Some protein surfaces offer a binder one obvious handle, but this one offers several small ones that pull in different directions. Exposed strands present greasy side chains with arginines close by, acidic residues sit among them, and a loop at the chain's end offers mostly small residues and bare backbone. A binder has to cover the grease, answer the positive charge, stay clear of the negative charge and still satisfy the loop. The target was elongation factor 1-beta from an archaeon of the TACK group, a protein that helps its partner elongation factor swap spent GDP for fresh GTP.

The target sequence: MSKVLIRIRILPTETSVDLKELASRISTALKGIADVIRTVEEPIAFGLSALIVDLVMDEREGGTYDIEQTLSSVDGIGELDIVRVSLLSGA

The binder was a nanobody, a single antibody domain that makes contact mainly through three loops, CDR1, CDR2 and CDR3. Its residues are counted straight along the chain, not by an antibody numbering scheme.

The starting nanobody: EVQLVESGGGQVETGGSLRLSCQASGSLLDIEFMAWFRQRPGKEREFVATIYNDPPQITYGSSVKGRFTISRDNAKSTVYLQMNSLKPEDTAVYYCYAFKGDSDSWGQGTQVTVSS

The predicted pose of the binder on its target:
């Protein structure tokens, strides 16, 4: 089964959102669906950072939709953009 | 294309340790990230650990966090996976993986067997 790398960019609802806690909630919500392999805070403006999340999942129809639907219930996510989708060659 | 050669697999008793190595062709500085995945018997491949180049970041799968350590030696173009406190459920084929630009590479895999 081939894997895909998905990079998402998340803007928190407010500057007061703890991005480390947000990253933890995201990883928990995606358990069983995708592996979170990286989280990086990217400064945007004074006091506001985006959360860049790289995740890996099995290639399947509707996979990015499943990610979006799963994360729609996570508190603190204001905006979510799929920035990159790369097919990883399978072993 | 990055060539990857794994070594260090074998059989060990529960509670033991092993160190896997993955030697890459070329410089690790040109590789966005390297990772270890594993495939347990009858299961899909699963994430074990990653090491990103820039910014530097290391991440572990929840089942191995605290027991496994990923590291790299840029001079030897090698990534390591130190596996401590091994359990029978760690028995798997371990694959090294490298992502560079829009392409990727997998190693051949190395078998780790943890006996009870």
């Amino acid at each position: 089964m081939s894997k895909v790398l998905i990079r998402i960019r998340i803007l928190p609802t407010e500057t007061s959102v703890d991005l480390k806690e947000l990253a933890s909630r995201i990883s928990t919500a995606l358990k069983g669906i995708a592996d979170v392999i990286r989280t990086v805070e990217e400064p945007i403006a004074f006091g506001l950072s985006a959360l860049i999340v790289d995740l890996v999942m099995d290639e399947r129809e509707g996979g990015t939709y499943d990610i979006e639907q799963t994360l729609s219930s996570v508190d603190g996510i204001g905006e979510l953009d799929i920035v990159r989708v790369s097919l990883l060659s399978g072993a | 294309e990055v060539q990857l050669v794994e070594s260090g697999g074998g059989q060990v008793e529960t509670g033991g340790s092993l160190r896997l190595s993955c030697q890459a062709s070329g410089s690790l500085l040109d590789i966005e990230f390297m990772a270890w995945f594993r495939q347990r018997p009858g299961k899909e491949r699963e994430f074990v650990a990653t090491i990103y180049n820039d910014p530097p970041q290391i991440t572990y799968g929840s089942s191995v966090k605290g027991r496994f350590t990923i590291s790299r030696d840029n001079a030897k173009s090698t990534v390591y996976l130190q596996m401590n406190s091994l359990k029978p459920e760690d028995t798997a084929v371990y694959y090294c993986y490298a992502f560079k630009g829009d392409s990727d590479s997998w190693g051949q895999g190395t078998q780790v067997t943890v006996s009870s």

The structures were computed models, and wherever binding is said to improve or suffer, that too is a computer's forecast and not a laboratory measurement. In each round, one or two edits were made to the incumbent, the best design so far.

In the starting model, the binder's CDR1 lay near the target's Leu5, Arg7, Ile37 and Arg84, CDR2 ran along the strand from Ile37 to Val40, and CDR3 reached from Leu5 and Arg84 to the closing loop at Leu88 and Ser89.

Round 1 tried Thr50→Ile + Tyr52→Glu, both in CDR2, and predicted affinity decreased sharply, so the starting design stayed the incumbent. Thr50 had used its side chain to hydrogen-bond the backbone of the target's Ile37, while Tyr52 had lain against Ile37 and Arg38 and hydrogen-bonded the target's Asp54. The model found no placement of the variant that could be trusted, so there were no new contacts to read. Isoleucine cannot make threonine's hydrogen bond, which may have hurt, but the pair doesn't show which edit did the damage.

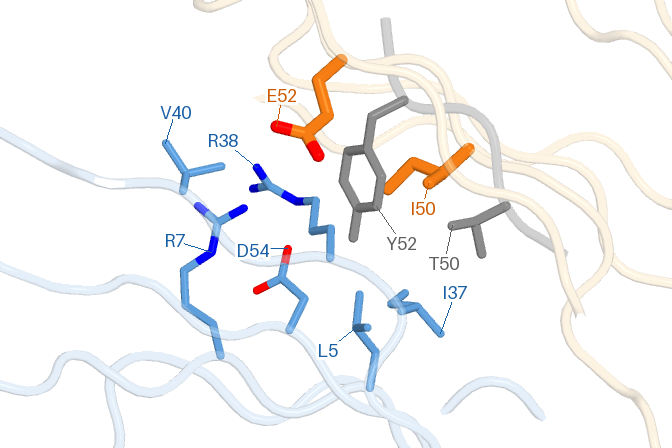
Thr50→Ile + Tyr52→Glu, old side chains in gray and new ones in orange, near the target's Ile37, Arg38 and Asp54 in blue. These views use one predicted model apiece and draw its polar contacts as dashes; the description keeps to bonds found in a majority of the models.

Round 2 tried Phe33→Val in CDR1, and the variant came out far behind in the prediction; the incumbent held. Phe33 had covered the target's Leu5 and Ile37. With valine there, the model again gave no dependable pose. Valine is smaller and has no ring, so it probably left too much of that greasy patch uncovered.

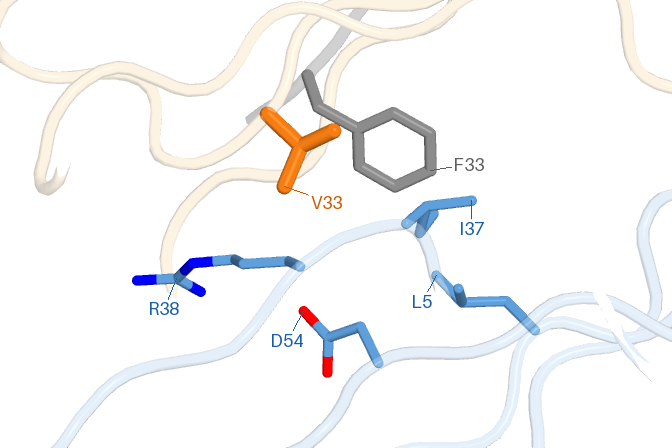
Phe33→Val beside the target's Leu5 and Ile37.

Round 3 returned to CDR2 with Tyr52→Asp, which was predicted to boost binding and became the new incumbent. The tyrosine's hydrogen bond to the target's Asp54 was gone, and in its place the new aspartate formed a salt bridge with the target's Arg38. Nearby, the binder's Glu32 also paired with Arg38, gave up its salt bridge with Arg84, and no longer sat close to the target's Asp54, where like charges had faced each other. The likely gain was a negative charge placed where the target is positive.

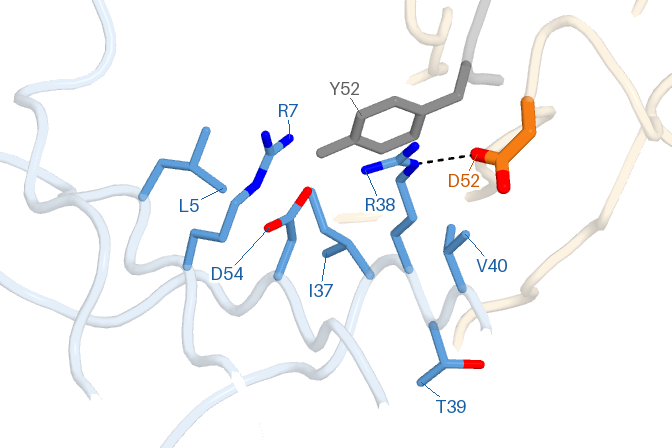
Tyr52→Asp near the target's Arg38 and Asp54.

Round 4 tried Phe99→Trp in CDR3, and the variant came out behind in the prediction, leaving the incumbent in place. Phe99 had rested on the target's Leu5 and Arg84, and tryptophan rested on the same two residues. The contacts, then, don't explain the loss.

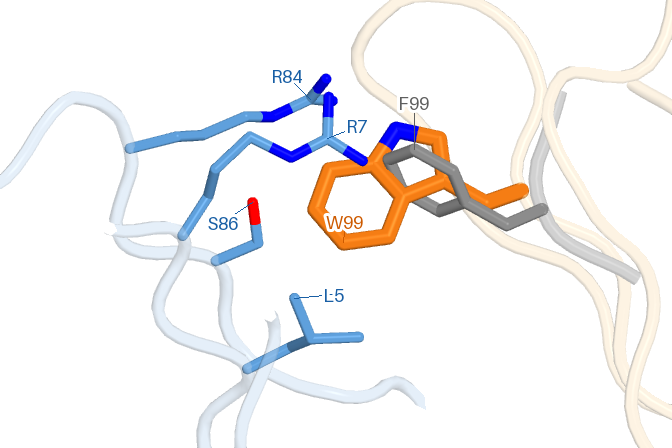
Phe99→Trp beside the target's Leu5 and Arg84.

Round 5 kept to that position with Phe99→Met, and this edit too was predicted to diminish binding; it was not carried forward. Methionine still lay on the target's Leu5 but lost Arg84, while the binder's framework residue Phe37 picked up Val56. Methionine has no flat ring, which may be why it held less of the surface.

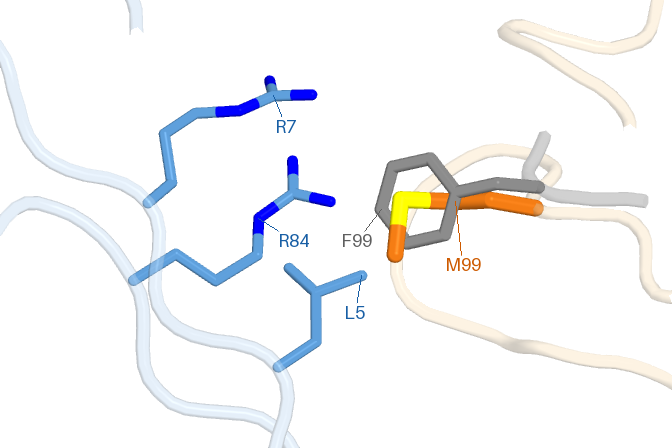
Phe99→Met beside the target's Leu5 and Arg84.

Round 6 tested Thr50→Ile by itself, and predicted affinity decreased sharply; the incumbent stayed. Isoleucine touched both Ile37 and Arg38 of the target, but the hydrogen bond from Thr50 to the backbone of Ile37 was lost. The binder's Gln57 and Thr59 each gained a hydrogen bond to the target's backbone, and Gly101 lost one to Arg84. Since the added greasy contact didn't rescue the design, the polar group of Thr50 probably mattered more than bulk.

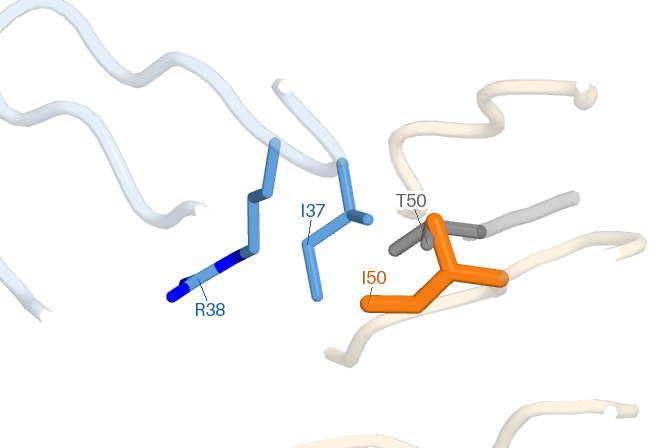
Thr50→Ile beside the target's Ile37 and Arg38.

Round 7 paired Tyr97→Asp + Asp104→Asn, both in CDR3, and predicted affinity was essentially unchanged, so the incumbent was kept. Tyr97 had covered the target's Leu88, and aspartate made no lasting contact there. Asn104 kept the hydrogen bonds that Asp104 had made to Ser89 and its backbone, added one from its own backbone, and touched Leu88. One edit may have offset the other, though neither was tested alone.

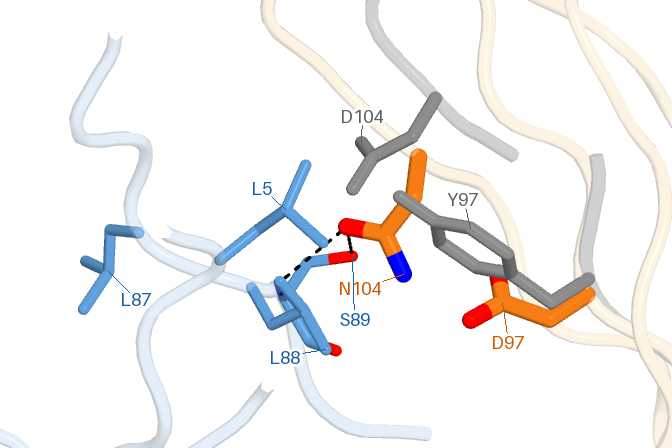
Tyr97→Asp + Asp104→Asn near the target's Leu88 and Ser89.

Round 8 joined Gln57→Trp + Tyr97→Phe, in CDR2 and CDR3, and the variant came out ahead in the prediction, becoming the incumbent. Gln57 had only grazed the target's Thr39, Val40 and Glu41, whereas tryptophan settled firmly on Val40. Phe97 stayed on Leu88 without tyrosine's hydroxyl. Glu32 regained its salt bridge with Arg84, while Gly101 lost its backbone hydrogen bond to that arginine. The broad tryptophan ring likely helped by covering more of the surface, but the credit can't be divided between the two edits.

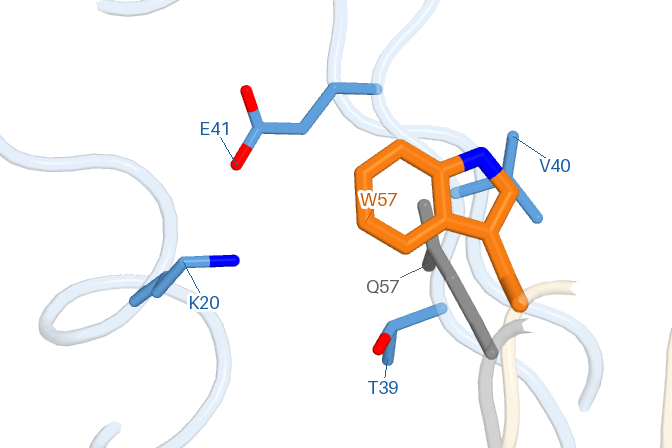
Gln57→Trp near the target's Thr39, Val40 and Glu41.

Round 9 tried Thr59→Asn in CDR2 + Asp104→Gly in CDR3, and this pair was predicted to diminish binding; the incumbent stood. Thr59 had rested on the target's Ile37 and Arg38, and asparagine made only fleeting contact with Val36 and Ile37. Asp104 had touched Leu88 and hydrogen-bonded both Ser89 and its backbone, and those bonds vanished. Glycine has no side chain with which to make them, a plausible part of the loss, although the asparagine may share the blame.

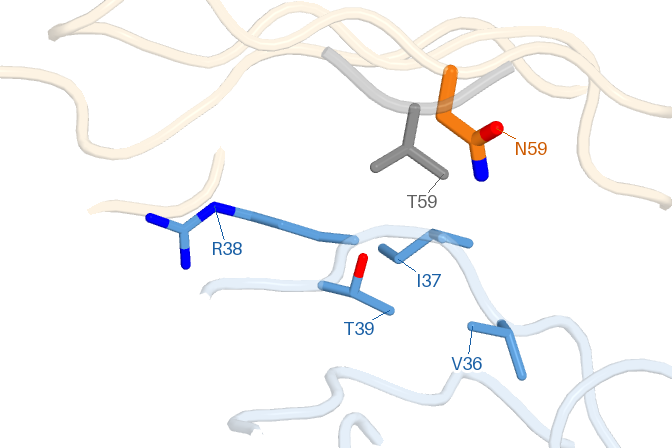
Thr59→Asn beside the target's Val36, Ile37 and Arg38.

Round 10 tried Glu32→Val in CDR1, and the variant came out far behind in the prediction, so nothing changed. In the incumbent, Glu32 had formed salt bridges with three of the target's arginines, Arg7, Arg38 and Arg84. The valine variant gave no pose worth trusting. An uncharged side chain cannot pair with arginines, which is the simplest reading of so large a drop.

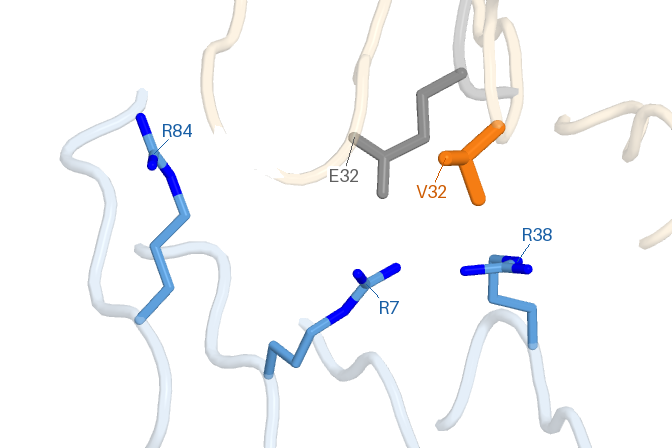
Glu32→Val among the target's Arg7, Arg38 and Arg84.

Round 11 combined Asp54→Ser in CDR2 + Phe99→Trp in CDR3, and predicted affinity increased, making this the new incumbent. The binder's residue 54 had no lasting contact with the target before or after. Trp99 kept Leu5 and Ser86 and added Leu88, and Trp57 now reached Glu41 as well. There were costs: Glu32 and Asp102 both lost salt bridges with Arg84, and Phe33 left Leu5. Tryptophan's larger greasy surface may have helped, but the same edit had fallen short alone on an earlier incumbent, so the gain belongs to the pair in this setting.

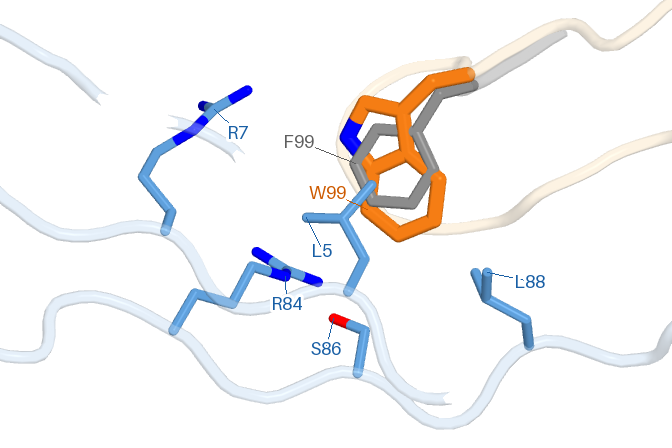
Phe99→Trp near the target's Leu5, Ser86 and Leu88.

Round 12 tried Phe33→Leu in CDR1 + Trp57→Glu in CDR2, and predicted affinity decreased sharply; the incumbent was retained. Phe33 had covered the target's Ile37 and Arg38, but leucine only skimmed Arg7, Arg38 and Asp54. Trp57 had lain on Val40 and Glu41, and glutamate had only slight contact with Thr39 and Val40. Two aromatic rings had given way to smaller side chains, which probably left the surface poorly covered, with no way to apportion the loss.

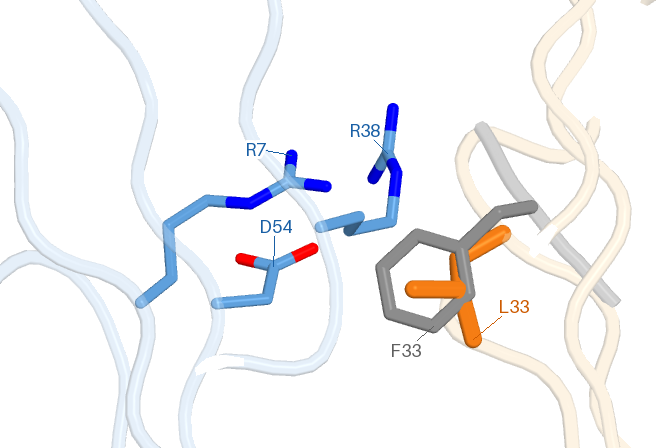
Phe33→Leu near the target's Arg7, Arg38 and Asp54, with the old binder laid onto the new pose.

Round 13 put in two aromatics, Thr50→Tyr in CDR2 + Asp104→Phe in CDR3, and the variant came out far behind in the prediction; the incumbent was untouched. Thr50 had hydrogen-bonded the backbone of the target's Ile37, and Asp104 had done the same at Ser89 while also bonding that serine directly. The model offered no reliable pose for the pair. Phenylalanine's side chain cannot hydrogen-bond, so the link to Ser89 was probably one casualty, but the two effects remain tangled.

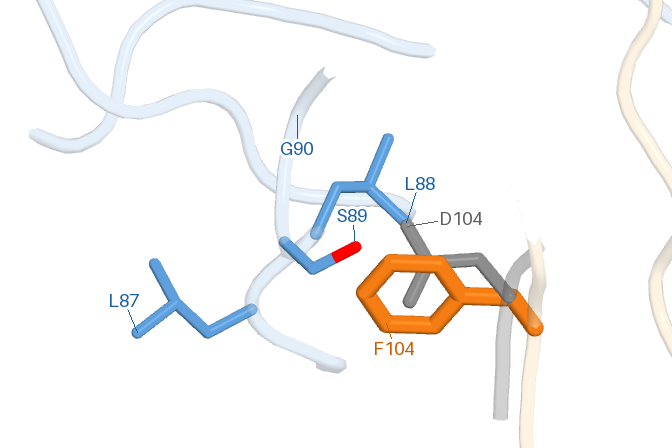
Asp104→Phe near the target's Leu88 and Ser89, with the variant laid onto the earlier design's pose.

Round 14 put the starting residues back at two CDR2 positions, Asp52→Tyr + Trp57→Gln, and the change was predicted to diminish binding severely, so it was dropped. Tyr52 still touched the target's Arg38 and hydrogen-bonded Asp54, but the salt bridge to Arg38 was gone. Gln57 swapped tryptophan's cover of Val40 and Glu41 for a hydrogen bond to the backbone of Thr39. Glu32 once more sat near the target's Asp54, like charge facing like. Tyrosine has no negative charge to offer Arg38, a likely part of the loss, though the pair leaves the shares unknown.

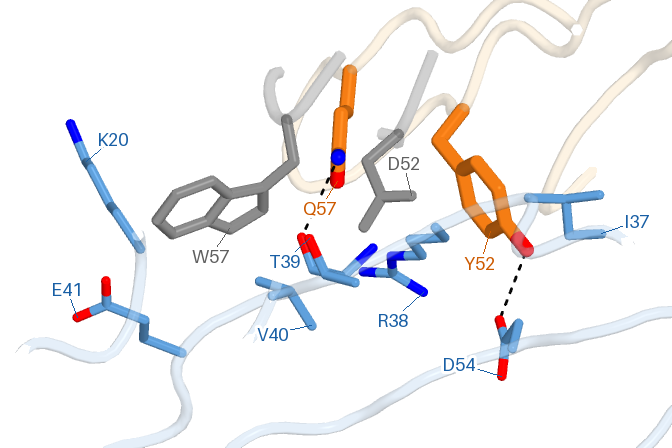
Asp52→Tyr + Trp57→Gln near the target's Arg38, Val40 and Asp54.

Round 15 tried Gly101→Ala + Asp104→Ser, both in CDR3, and the variant came out behind in the prediction, leaving the incumbent in place. Gly101 had had only a glancing contact with the target's Arg84, and alanine had none. Ser104 kept a hydrogen bond to Ser89 but lost the one to its backbone, along with the contact on Leu88. Asp102 regained its salt bridge with Arg84, evidently without making up the difference. Serine is shorter than aspartate and uncharged, which may be why it held the loop less well.

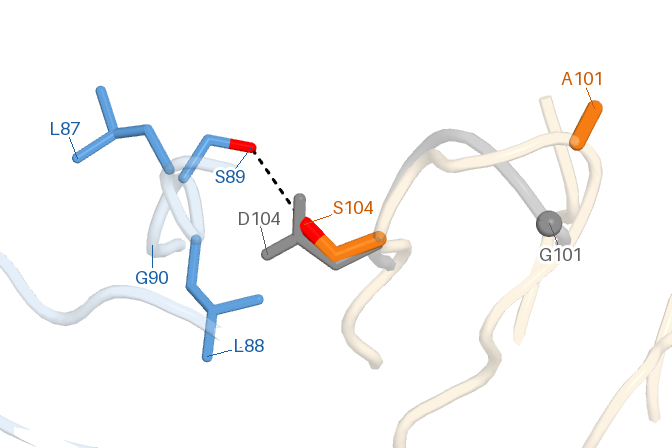
Gly101→Ala + Asp104→Ser near the target's Leu88 and Ser89.

Round 16 tried Phe33→Trp in CDR1, and predicted affinity decreased sharply; the incumbent stayed. Tryptophan kept Ile37 and Arg38 and even added the target's Leu5, while the binder's Phe37 lost its hold on Ile37. Those contacts don't account for so large a drop. The bigger ring may simply have been too large for the space.

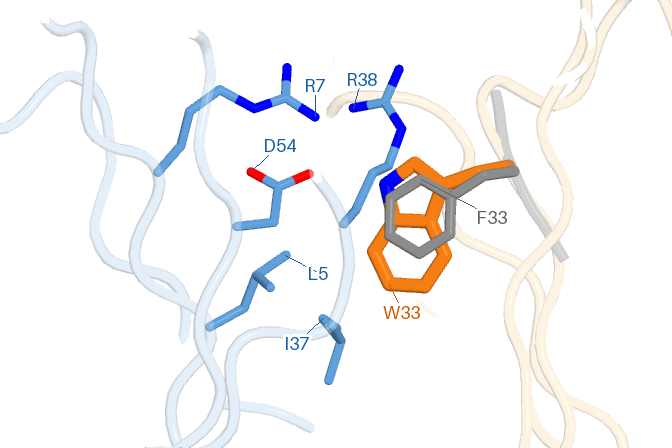
Phe33→Trp near the target's Leu5, Ile37 and Arg38.

Round 17 combined Thr50→Ile in CDR2 + Trp99→Tyr in CDR3, and the variant came out far behind in the prediction and was not kept. Thr50 had held its hydrogen bond to the backbone of Ile37, and Trp99 had covered the target's Leu5, Ser86 and Leu88. No trustworthy pose emerged. Because isoleucine at position 50 had already failed alone, losing that hydrogen bond is the likelier culprit, and the round says little about tyrosine at 99.

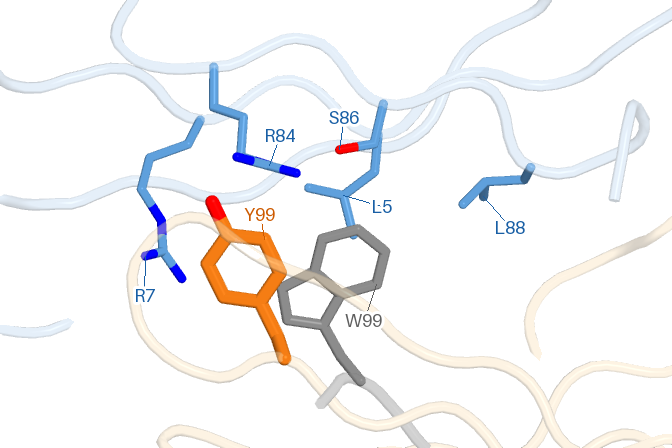
Trp99→Tyr near the target's Leu5, Ser86 and Leu88.

The overall best was therefore the incumbent from round 11, carrying Tyr52→Asp, Asp54→Ser, Gln57→Trp, Tyr97→Phe and Phe99→Trp. Its predicted affinity was far above that of the starting design, though the model was only moderately confident in the interface.

The final nanobody: EVQLVESGGGQVETGGSLRLSCQASGSLLDIEFMAWFRQRPGKEREFVATIDNSPPWITYGSSVKGRFTISRDNAKSTVYLQMNSLKPEDTAVYYCFAWKGDSDSWGQGTQVTVSS

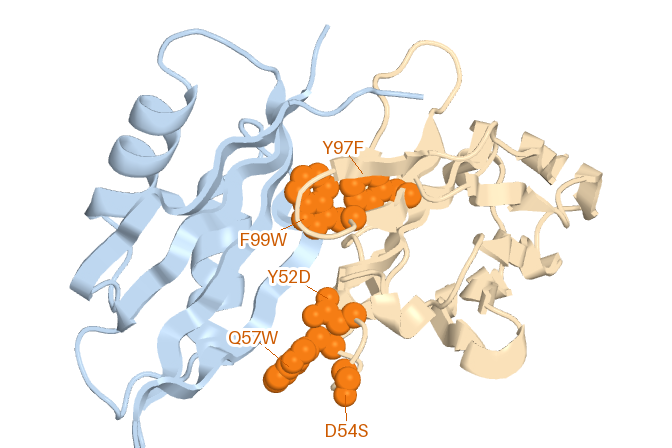
The whole final complex, target in pale blue and binder in pale orange, with the side chains that differ from the start as orange spheres.

What, then, did this target want from a binder? The predictions favored negative charge facing its arginines: Glu32, whose loss was costly, and Asp52, which paired with Arg38. They favored phenylalanine at position 33, over Ile37 and Arg38, since valine and tryptophan each failed alone and leucine failed in a pair. At position 50 they favored a small side chain that can hydrogen-bond the backbone of Ile37; threonine did this, and isoleucine did not.

Other lessons are softer, because the edits came in pairs. Tryptophan at 57, over Val40 and Glu41, was in the winning pair, and both pairs that removed it fell far behind. An aromatic at 99 suited the patch around Leu5, but tryptophan beat phenylalanine only alongside Asp54→Ser. Phenylalanine at 97 kept Leu88 covered, although its own contribution was never isolated. At 104, aspartate's hydrogen bonds to Ser89 looked worth keeping; asparagine held them in a pair that broke even, while the pairs with glycine, serine or phenylalanine all lost ground.

The things to avoid were greasy replacements for Glu32 or Thr50, a change of size at Phe33, and acids set close to the target's own. One such clash remained in the final model, where the binder's Glu44 sat near the target's Asp58, and no round tested a change there.